Researcher: The target is a carboxypeptidase regulatory-like domain-containing protein from Planctomycetaceae.

Target sequence: MLKLKILSLGILLLAGCGGATDRDATYSVKGKVIYNGSPVAQANVMFVPENGRPASGTSDDQGEFTLTTYTSGDGAQPGEHQVLVTKLEPASPNDPYATRKSLVPEKYGELKTSPLKQSINTGDNSEITIELKD

Starting nanobody, numbered sequentially along the chain: QVQLVESGGGLVQPGGSLRLSCAASGSIRDILEMGWYRQAPGEQRESVASMFVGGYTEYADSVKGRFTISRDNAKNTVALQMNSLKPEDTAVYYCHAYVTVGNAFLDYWGQGTQVTVSS

Here is the predicted structure of the unmutated complex.
Amino acid sequence: MLKLKILSLGILLLAGCGGATDRDATYSVKGKVIYNGSPVAQANVMFVPENGRPASGTSDDQGEFTLTTYTSGDGAQPGEHQVLVTKLEPASPNDPYATRKSLVPEKYGELKTSPLKQSINTGDNSEITIELKD
Amino acid sequence: QVQLVESGGGLVQPGGSLRLSCAASGSIRDILEMGWYRQAPGEQRESVASMFVGGYTEYADSVKGRFTISRDNAKNTVALQMNSLKPEDTAVYYCHAYVTVGNAFLDYWGQGTQVTVSS
């Protein structure tokens, strides 16, 4: 009597970590920048982790941004981040070298002064709001 | 205005060592990343080693264990110690910095320094 056991293959998952030996895992991050209740378009946003590579993005006309660490739109590594936001007024066409004023409070653009913090989870992070106040 | 000045390139035999240095100067609020890229003829520029704020480092797989990035905190200087050099390490090496200047995040690049590893 020959017994045949067909072993079903379990799934093999791999491997989330993809891959690279020189890249940490990242997770999607989408958010919105609001200042005094209004969206901030064309703001530069950076998420700086305690250890690891920062992620960055620029807000669109609705104040919405997507972060990139390595490959466009790949998000940020998980954990706590300090958030920096900057936006300058457009350059003057008549004097492109004039000093340009910040359109958001300057404290948000510097590691020593920004109070913004955001945790990033190992799943989808698609409803983040970064709120700036005077 | 921020400037990056590299030094330390040159010609060396396979198995030899070189140390590159890059100093950043100018009105910098924060240095978020400093590091090294390289470009060989006919190739795209690739990341070699980077040091991020907080001291986290990344290396290309091809240089791990042979290259070490370090920083002199007092001088806004980053160095790349390159040991066990191989002919495939031949390239122009560029310093790169991602910094805050005033209220902007800006990338700056050095002019590059040639490293040639030839027997």

Modeller: All structures and outcomes here are computed predictions, untested by experiment.

Researcher: With isoleucine in place of the binder's Arg29 and histidine in place of Asn103, where does the variant land relative to the start?

Modeller: Far above it in predicted binding. The start has no reliable placement, whereas Ile29 in CDR1 now rests against target Glu110, and His103 in CDR3 against target Glu106. The credit cannot be divided between them. Both enter the template, the best design so far, on which each step builds.

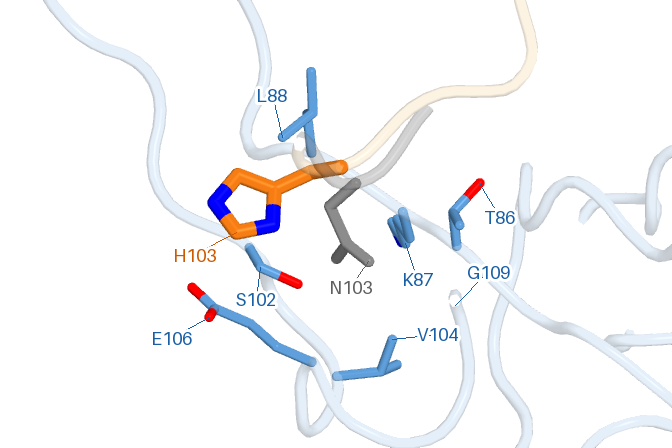
Histidine in place of binder Asn103, with the old side chain gray, the new one orange, and target residues including Ser102 and Glu106 blue. The close-ups each come from a single predicted structure, whose polar contacts are dashed; a bond that most other predictions lack is treated as absent in the text.

Researcher: What is the expected effect of tyrosine in place of the binder's Phe52 and phenylalanine in place of Tyr56?

Modeller: It is expected to diminish binding. Within CDR2, Tyr52 adds a hydrogen bond to target Arg53. Phe56, lacking a hydroxyl, loses the hydrogen bond to target Asp24 and the packing against Asn51, which may outweigh that gain.

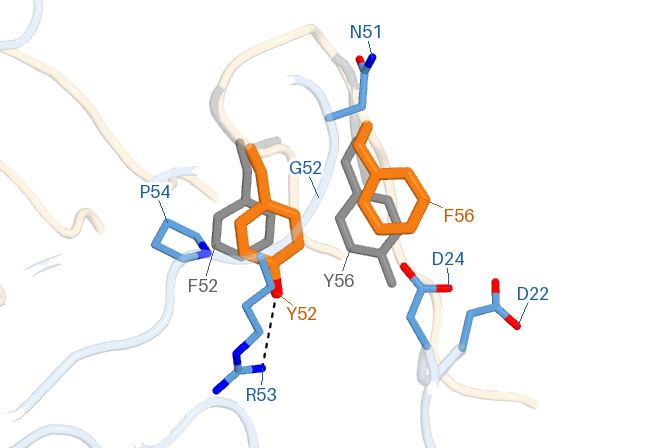
Tyrosine and phenylalanine in place of binder Phe52 and Tyr56, with target Asp24, Asn51 and Arg53.

Researcher: How does lysine in place of the binder's Ile29, with serine in place of His103, stack up against the template?

Modeller: Behind it, as modelled. Lys29 forms a salt bridge with target Glu110, while Ser103 exchanges packing on target Glu106 for a backbone hydrogen bond with Thr86, and the binder shifts. The new polar contacts apparently fail to compensate.

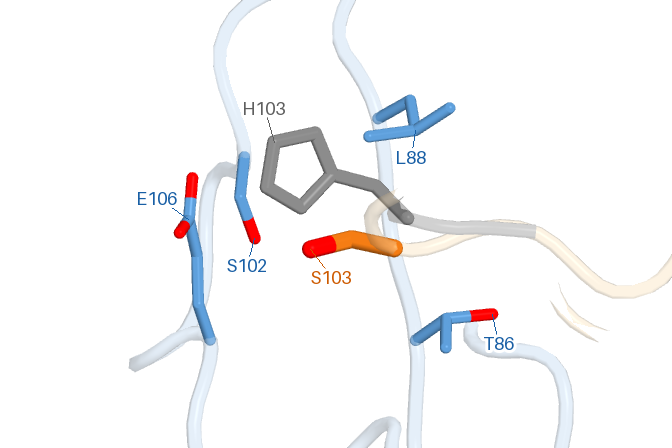
Serine in place of binder His103, with target Thr86 and Glu106.

Researcher: Rate serine in place of the binder's Phe52 with tryptophan in place of Tyr56: helps, hurts, or neutral?

Modeller: Predicted to hurt badly. Ser52 bonds to the backbone of target Gly52 but has no ring to cover Arg53 and Pro54, and Trp56 loses target Asp24 and Asn51. The binder shifts, its Glu33 gaining a salt bridge with target Arg53 while contacts with target Val48 and Tyr70 disappear.

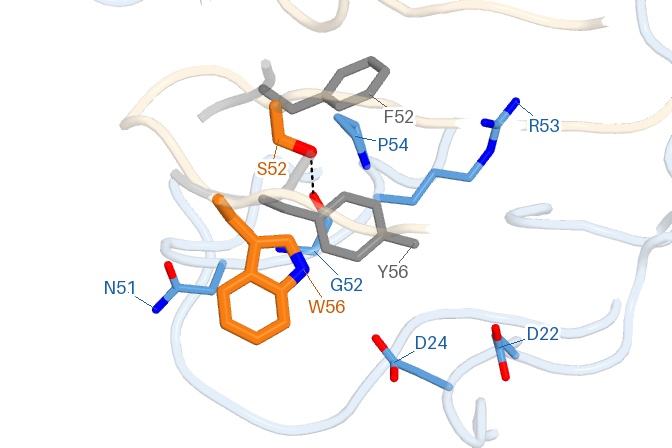
Serine and tryptophan in place of binder Phe52 and Tyr56, with target Gly52, Arg53 and Pro54.

Researcher: Characterise the effect of threonine in place of the binder's Phe52 and lysine in place of Thr57.

Modeller: Very unfavourable: predicted binding suffers, and no dependable complex emerges. Thr57 only grazes target Asp22, so I suspect the loss of the ring against target Arg53 and Pro54, though lysine may contribute.

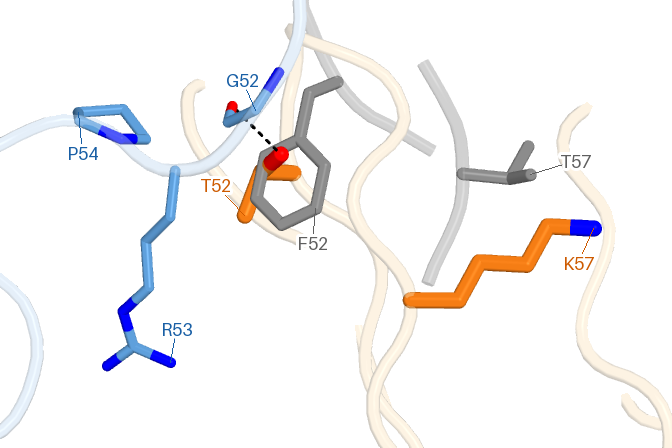
Threonine and lysine in place of binder Phe52 and Thr57, with target Arg53 and Pro54.

Researcher: Where does lysine in place of the binder's Ile29, with tyrosine in place of Phe52, land?

Modeller: Far below the template in the predictions. Lys29 adds a salt bridge to target Glu110, Tyr52 adds a hydrogen bond to target Arg53, and both keep their packing. The contacts do not explain the drop.

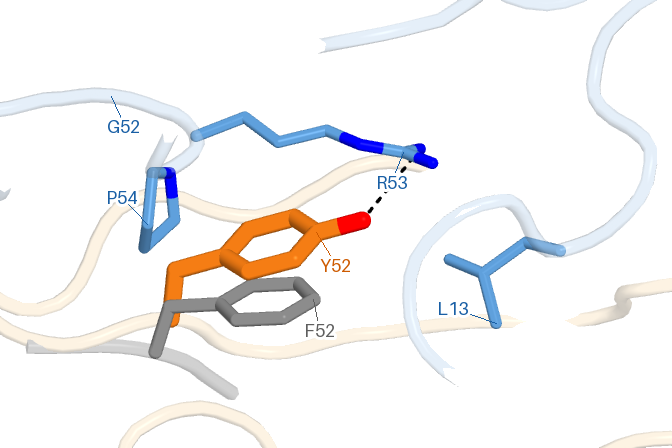
Tyrosine in place of binder Phe52, with target Gly52, Arg53 and Pro54.

Researcher: What should I expect from tyrosine in place of both Phe52 and Phe105 in the binder?

Modeller: Sharply diminished predicted binding. Tyr52 again bonds to target Arg53. Phe105 in CDR3 lies against target Asn44, Met46, Leu84 and Thr86, but Tyr105 loses Leu84 and Thr86, so a hydroxyl may fit this partly hydrophobic patch poorly. Elsewhere, the binder gains contact with target Tyr97 and loses its Val53 packing on target Val48.

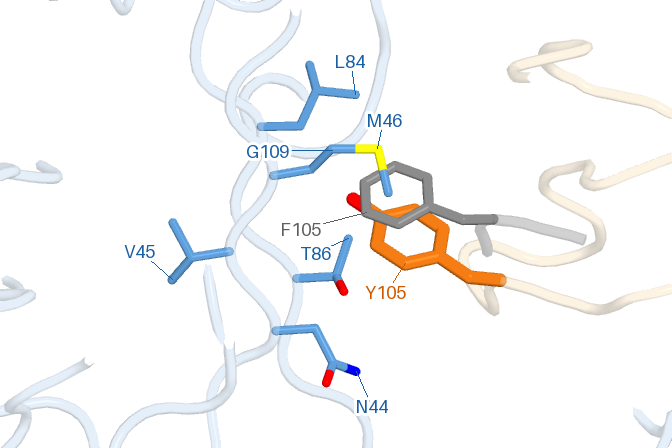
Tyrosine in place of binder Phe105, with target Asn44, Met46, Leu84 and Thr86.

Researcher: How does tryptophan in place of the binder's Phe52, with phenylalanine in place of Glu58, stack up?

Modeller: Far behind the template, as computed, with no trustworthy placement. Glu58 in CDR2 makes a salt bridge with target Arg53 and a hydrogen bond with Tyr70, neither of which phenylalanine's side chain can supply. Tryptophan may also be too bulky.

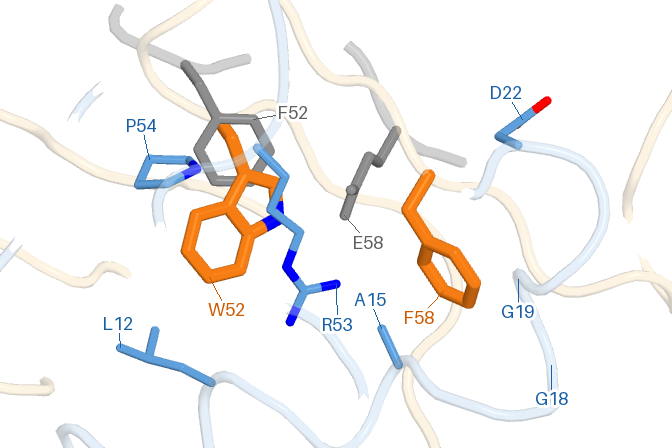
Tryptophan and phenylalanine in place of binder Phe52 and Glu58, with target Asp22, Arg53 and Pro54.

Researcher: How do you rate glutamate in place of both Asp30 and Tyr59 in the binder?

Modeller: It hurts predicted binding. Asp30 in CDR1 nestles against target Leu111 and bonds to its backbone. The longer Glu30 only brushes target Met46 and Gly109 in a different binding arrangement, suggesting that reach matters here. Glu59 loses just a faint contact with target Asp22.

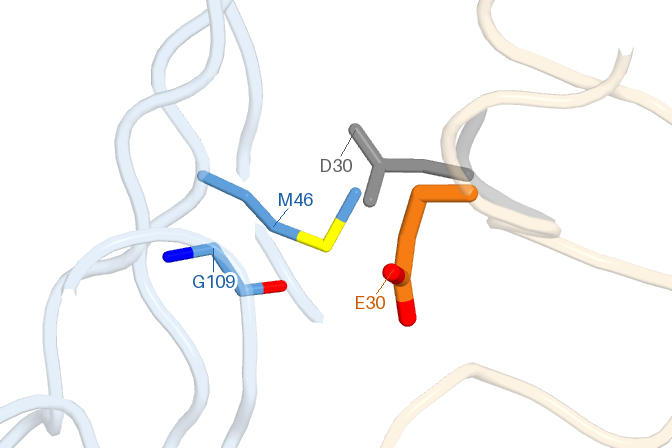
Glutamate in place of binder Asp30, with target Met46 and Gly109 and the old binder laid onto the new pose.

Researcher: Characterise tyrosine in place of the binder's Phe52 with glycine in place of His103.

Modeller: Neutral: predicted binding is about the same, so the template stays. Gly103 gives up target Glu106 but makes a backbone hydrogen bond with Thr86, and Tyr52 bonds to target Arg53. Gains and losses may cancel.

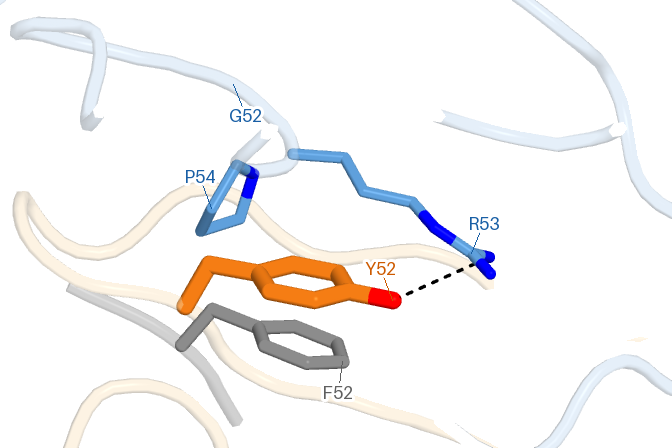
Tyrosine in place of binder Phe52, beside target Gly52, Arg53 and Pro54.

Researcher: Where does histidine in place of the binder's Gly54, with glutamate in place of Phe105, land?

Modeller: Far below the template, as modelled. The binder sits differently, with His54 against target Val48, Pro54 and Leu111 and bonded to the Gly52 backbone. Glu105 leaves the patch around target Met46 and Leu84, plausibly because a charge is costly to bury there.

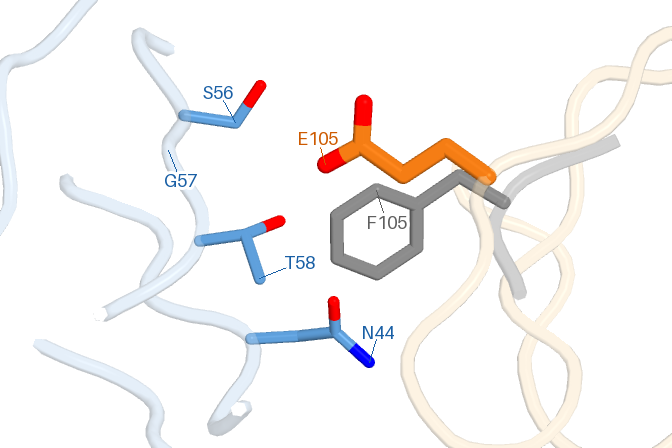
Glutamate in place of binder Phe105, with target Ser56, Gly57 and Thr58 and the old binder laid onto the new pose.

Researcher: What is the expected effect of serine in place of the binder's Val53 and asparagine in place of Gly54?

Modeller: It is expected to enhance binding, and both changes join the template. Ser53 mostly releases target Val48, but Asn54 takes over that packing and hydrogen-bonds to the backbone of target Pro49 and Gly52. An amide suits exposed backbone, which may explain the gain. The binder shifts, bringing its Tyr56 off target Asn51 and onto Arg53, and shedding the bonds to target Asp24 and Tyr70.

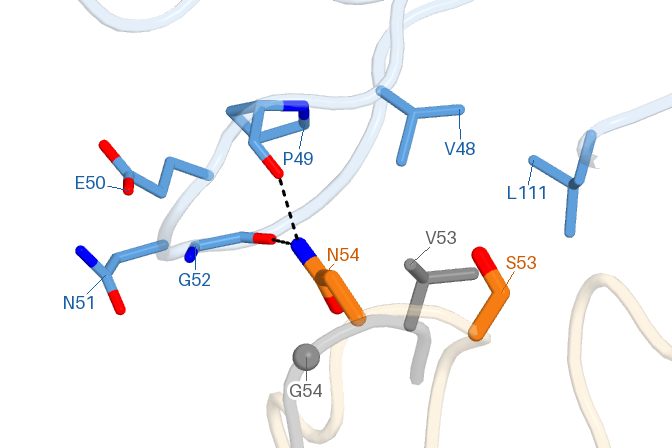
Serine and asparagine in place of binder Val53 and Gly54, with target Val48, Pro49 and Gly52.

Researcher: How does asparagine in place of the binder's His103, with glycine in place of Tyr108, compare with this template?

Modeller: Far behind it in predicted binding. His103 now lies against target Ser102 and Glu106, hydrogen-bonding to the latter. Asn103 touches target Leu88 and Glu106 without that bond. Binder Tyr108 has no consistent target contact, but its ring might support CDR3, so either change could be responsible.

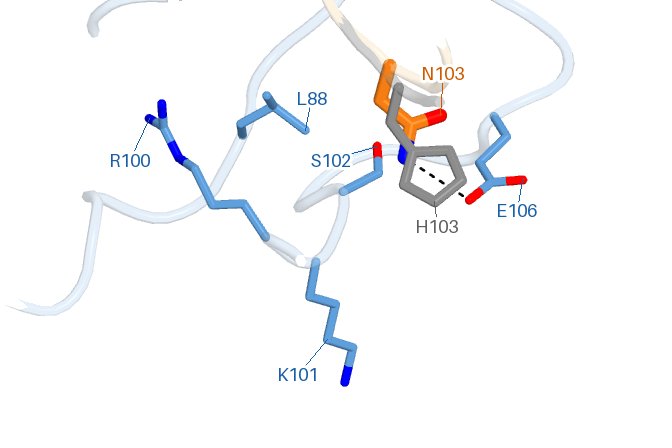
Asparagine in place of binder His103, with target Leu88, Ser102 and Glu106.

Researcher: Rate tyrosine in place of the binder's Phe52 with alanine in place of Val101.

Modeller: Predicted to help, and both are carried forward. Tyr52 covers target Arg53 and Pro54 as phenylalanine does, and neither residue at binder position 101 holds a lasting contact. The binder shifts, its Thr100 gaining a hydrogen bond to the backbone of target Gly109 while its Ala104 leaves target Leu88. The smaller alanine may let CDR3 settle differently, though its effect is not isolated.

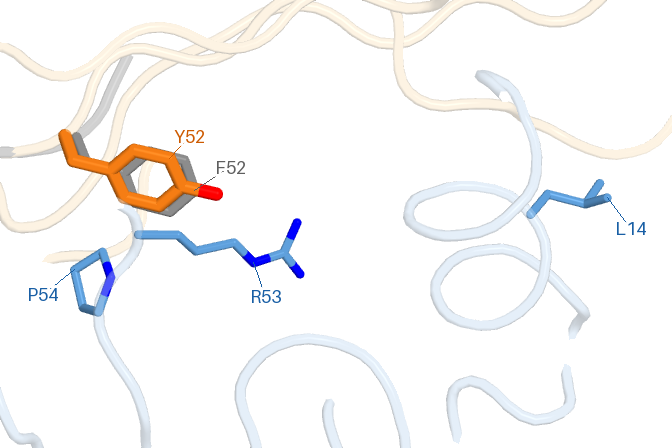
Tyrosine in place of binder Phe52, with target Leu14, Arg53 and Pro54.

Researcher: Characterise isoleucine in place of the binder's His103 with asparagine in place of Phe105.

Modeller: Strongly unfavourable for predicted binding, with the placement left uncertain. Isoleucine's side chain cannot hydrogen-bond to target Glu106, and asparagine offers no broad nonpolar face to target Met46 and Leu84. CDR3 probably loses much of its hold.

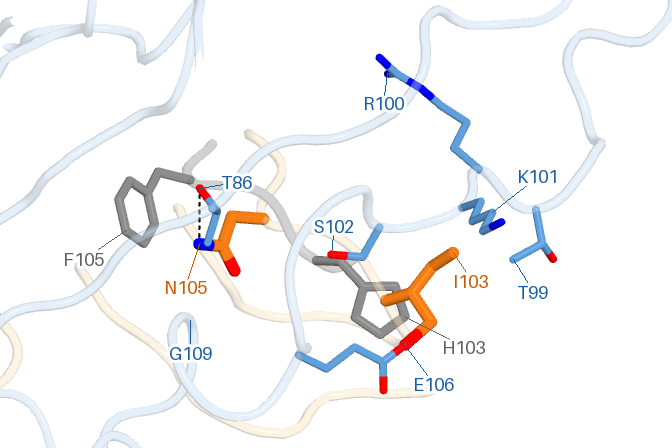
Isoleucine and asparagine in place of binder His103 and Phe105, with target Thr86, Ser102 and Glu106.

Researcher: Where does arginine in place of the binder's Tyr52, with phenylalanine in place of Tyr56, land?

Modeller: Far below the template in the predictions, without a reliable complex. Both tyrosines lean on target Arg53. Another positive charge there may be repelled, although the lost ring at 52 or hydroxyl at 56 could also matter.

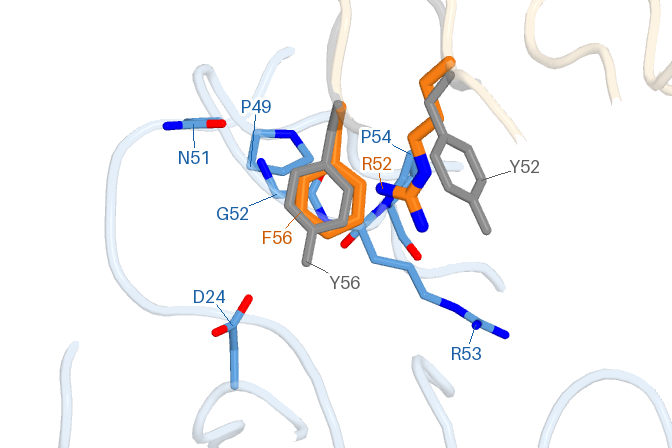
Arginine and phenylalanine in place of binder Tyr52 and Tyr56, laid onto the earlier design's pose, with target Gly52, Arg53 and Pro54.

Researcher: What should I expect from threonine in place of the binder's Ile29 and arginine in place of Gly102?

Modeller: Essentially no effect on predicted binding, so neither is kept. Threonine, branched like isoleucine, preserves the packing on target Glu110. Arg102 only skims target Leu88, as glycine does, while binder Ala104 regains contact with that leucine.

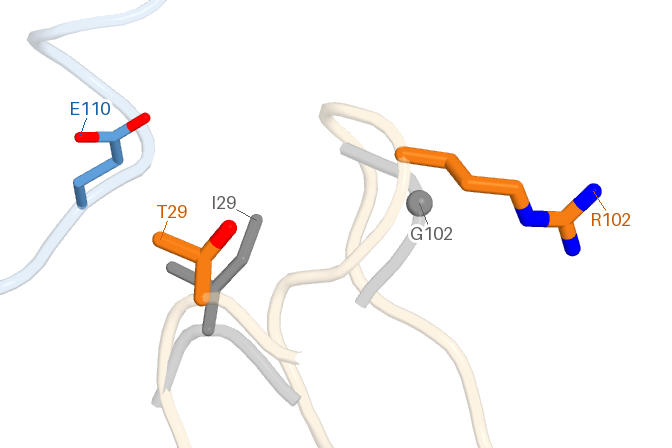
Threonine and arginine in place of binder Ile29 and Gly102, with target Glu110.

Researcher: How does glutamate in place of the binder's Tyr59, with glycine in place of Leu106, stack up?

Modeller: Roughly level, as computed, and the template stays. Neither position steadily engages the target before or after. New contacts from binder Tyr37 and Ala104 to target Ile11 and Leu88 bring no evident benefit. Tolerance of Glu59 here suggests that Glu30 is the costly change in their earlier pairing.

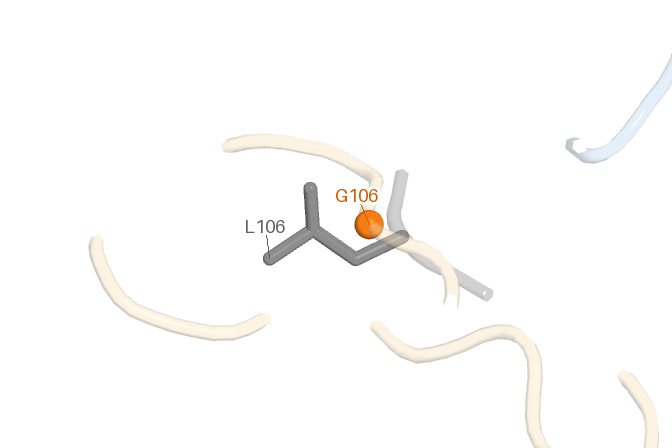
Glycine in place of binder Leu106, with no target residue close enough to be drawn.

Researcher: Which design is best overall?

Modeller: The template carrying Ile29, Tyr52, Ser53, Asn54, Ala101 and His103. It is predicted to bind far better than the start, with a confidently modelled interface.

Final sequence: QVQLVESGGGLVQPGGSLRLSCAASGSIIDILEMGWYRQAPGEQRESVASMYSNGYTEYADSVKGRFTISRDNAKNTVALQMNSLKPEDTAVYYCHAYVTAGHAFLDYWGQGTQVTVSS

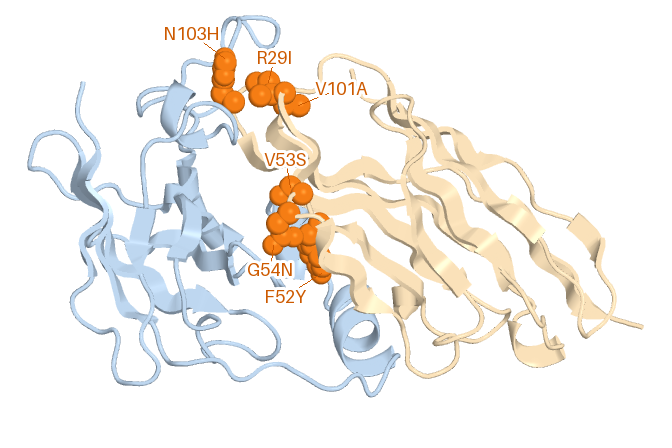
The whole final complex, with the target pale blue, the binder pale orange, and side chains that differ from the start as orange spheres.

Researcher: What does this target want from a binder?

Modeller: Because the changes come in pairs, preferences at single positions are inferences. In CDR1, the predictions favor isoleucine or threonine at 29 against target Glu110, and the short Asp30 at the backbone of target Leu111.

In CDR2, they favor phenylalanine or tyrosine at 52 over target Arg53 and Pro54, with binder Tyr56 flanking that arginine and binder Glu58 pairing with its charge. Asn54, alongside Ser53, supplies hydrogen bonds to the target's backbone.

In CDR3, they favor Phe105 on the patch around target Met46 and Leu84, and His103 bonding to target Glu106, although glycine at 103 is tolerated alongside Tyr52. Binder Leu32 and Tyr98 also cover target Met46, and binder Thr100 bonds to target Gly109, but no step varies them.

The predictions argue against lysine at binder position 29 despite its salt bridge, a longer acid at 30, small, charged or oversized residues at 52, and more polar replacements for Phe105, even tyrosine.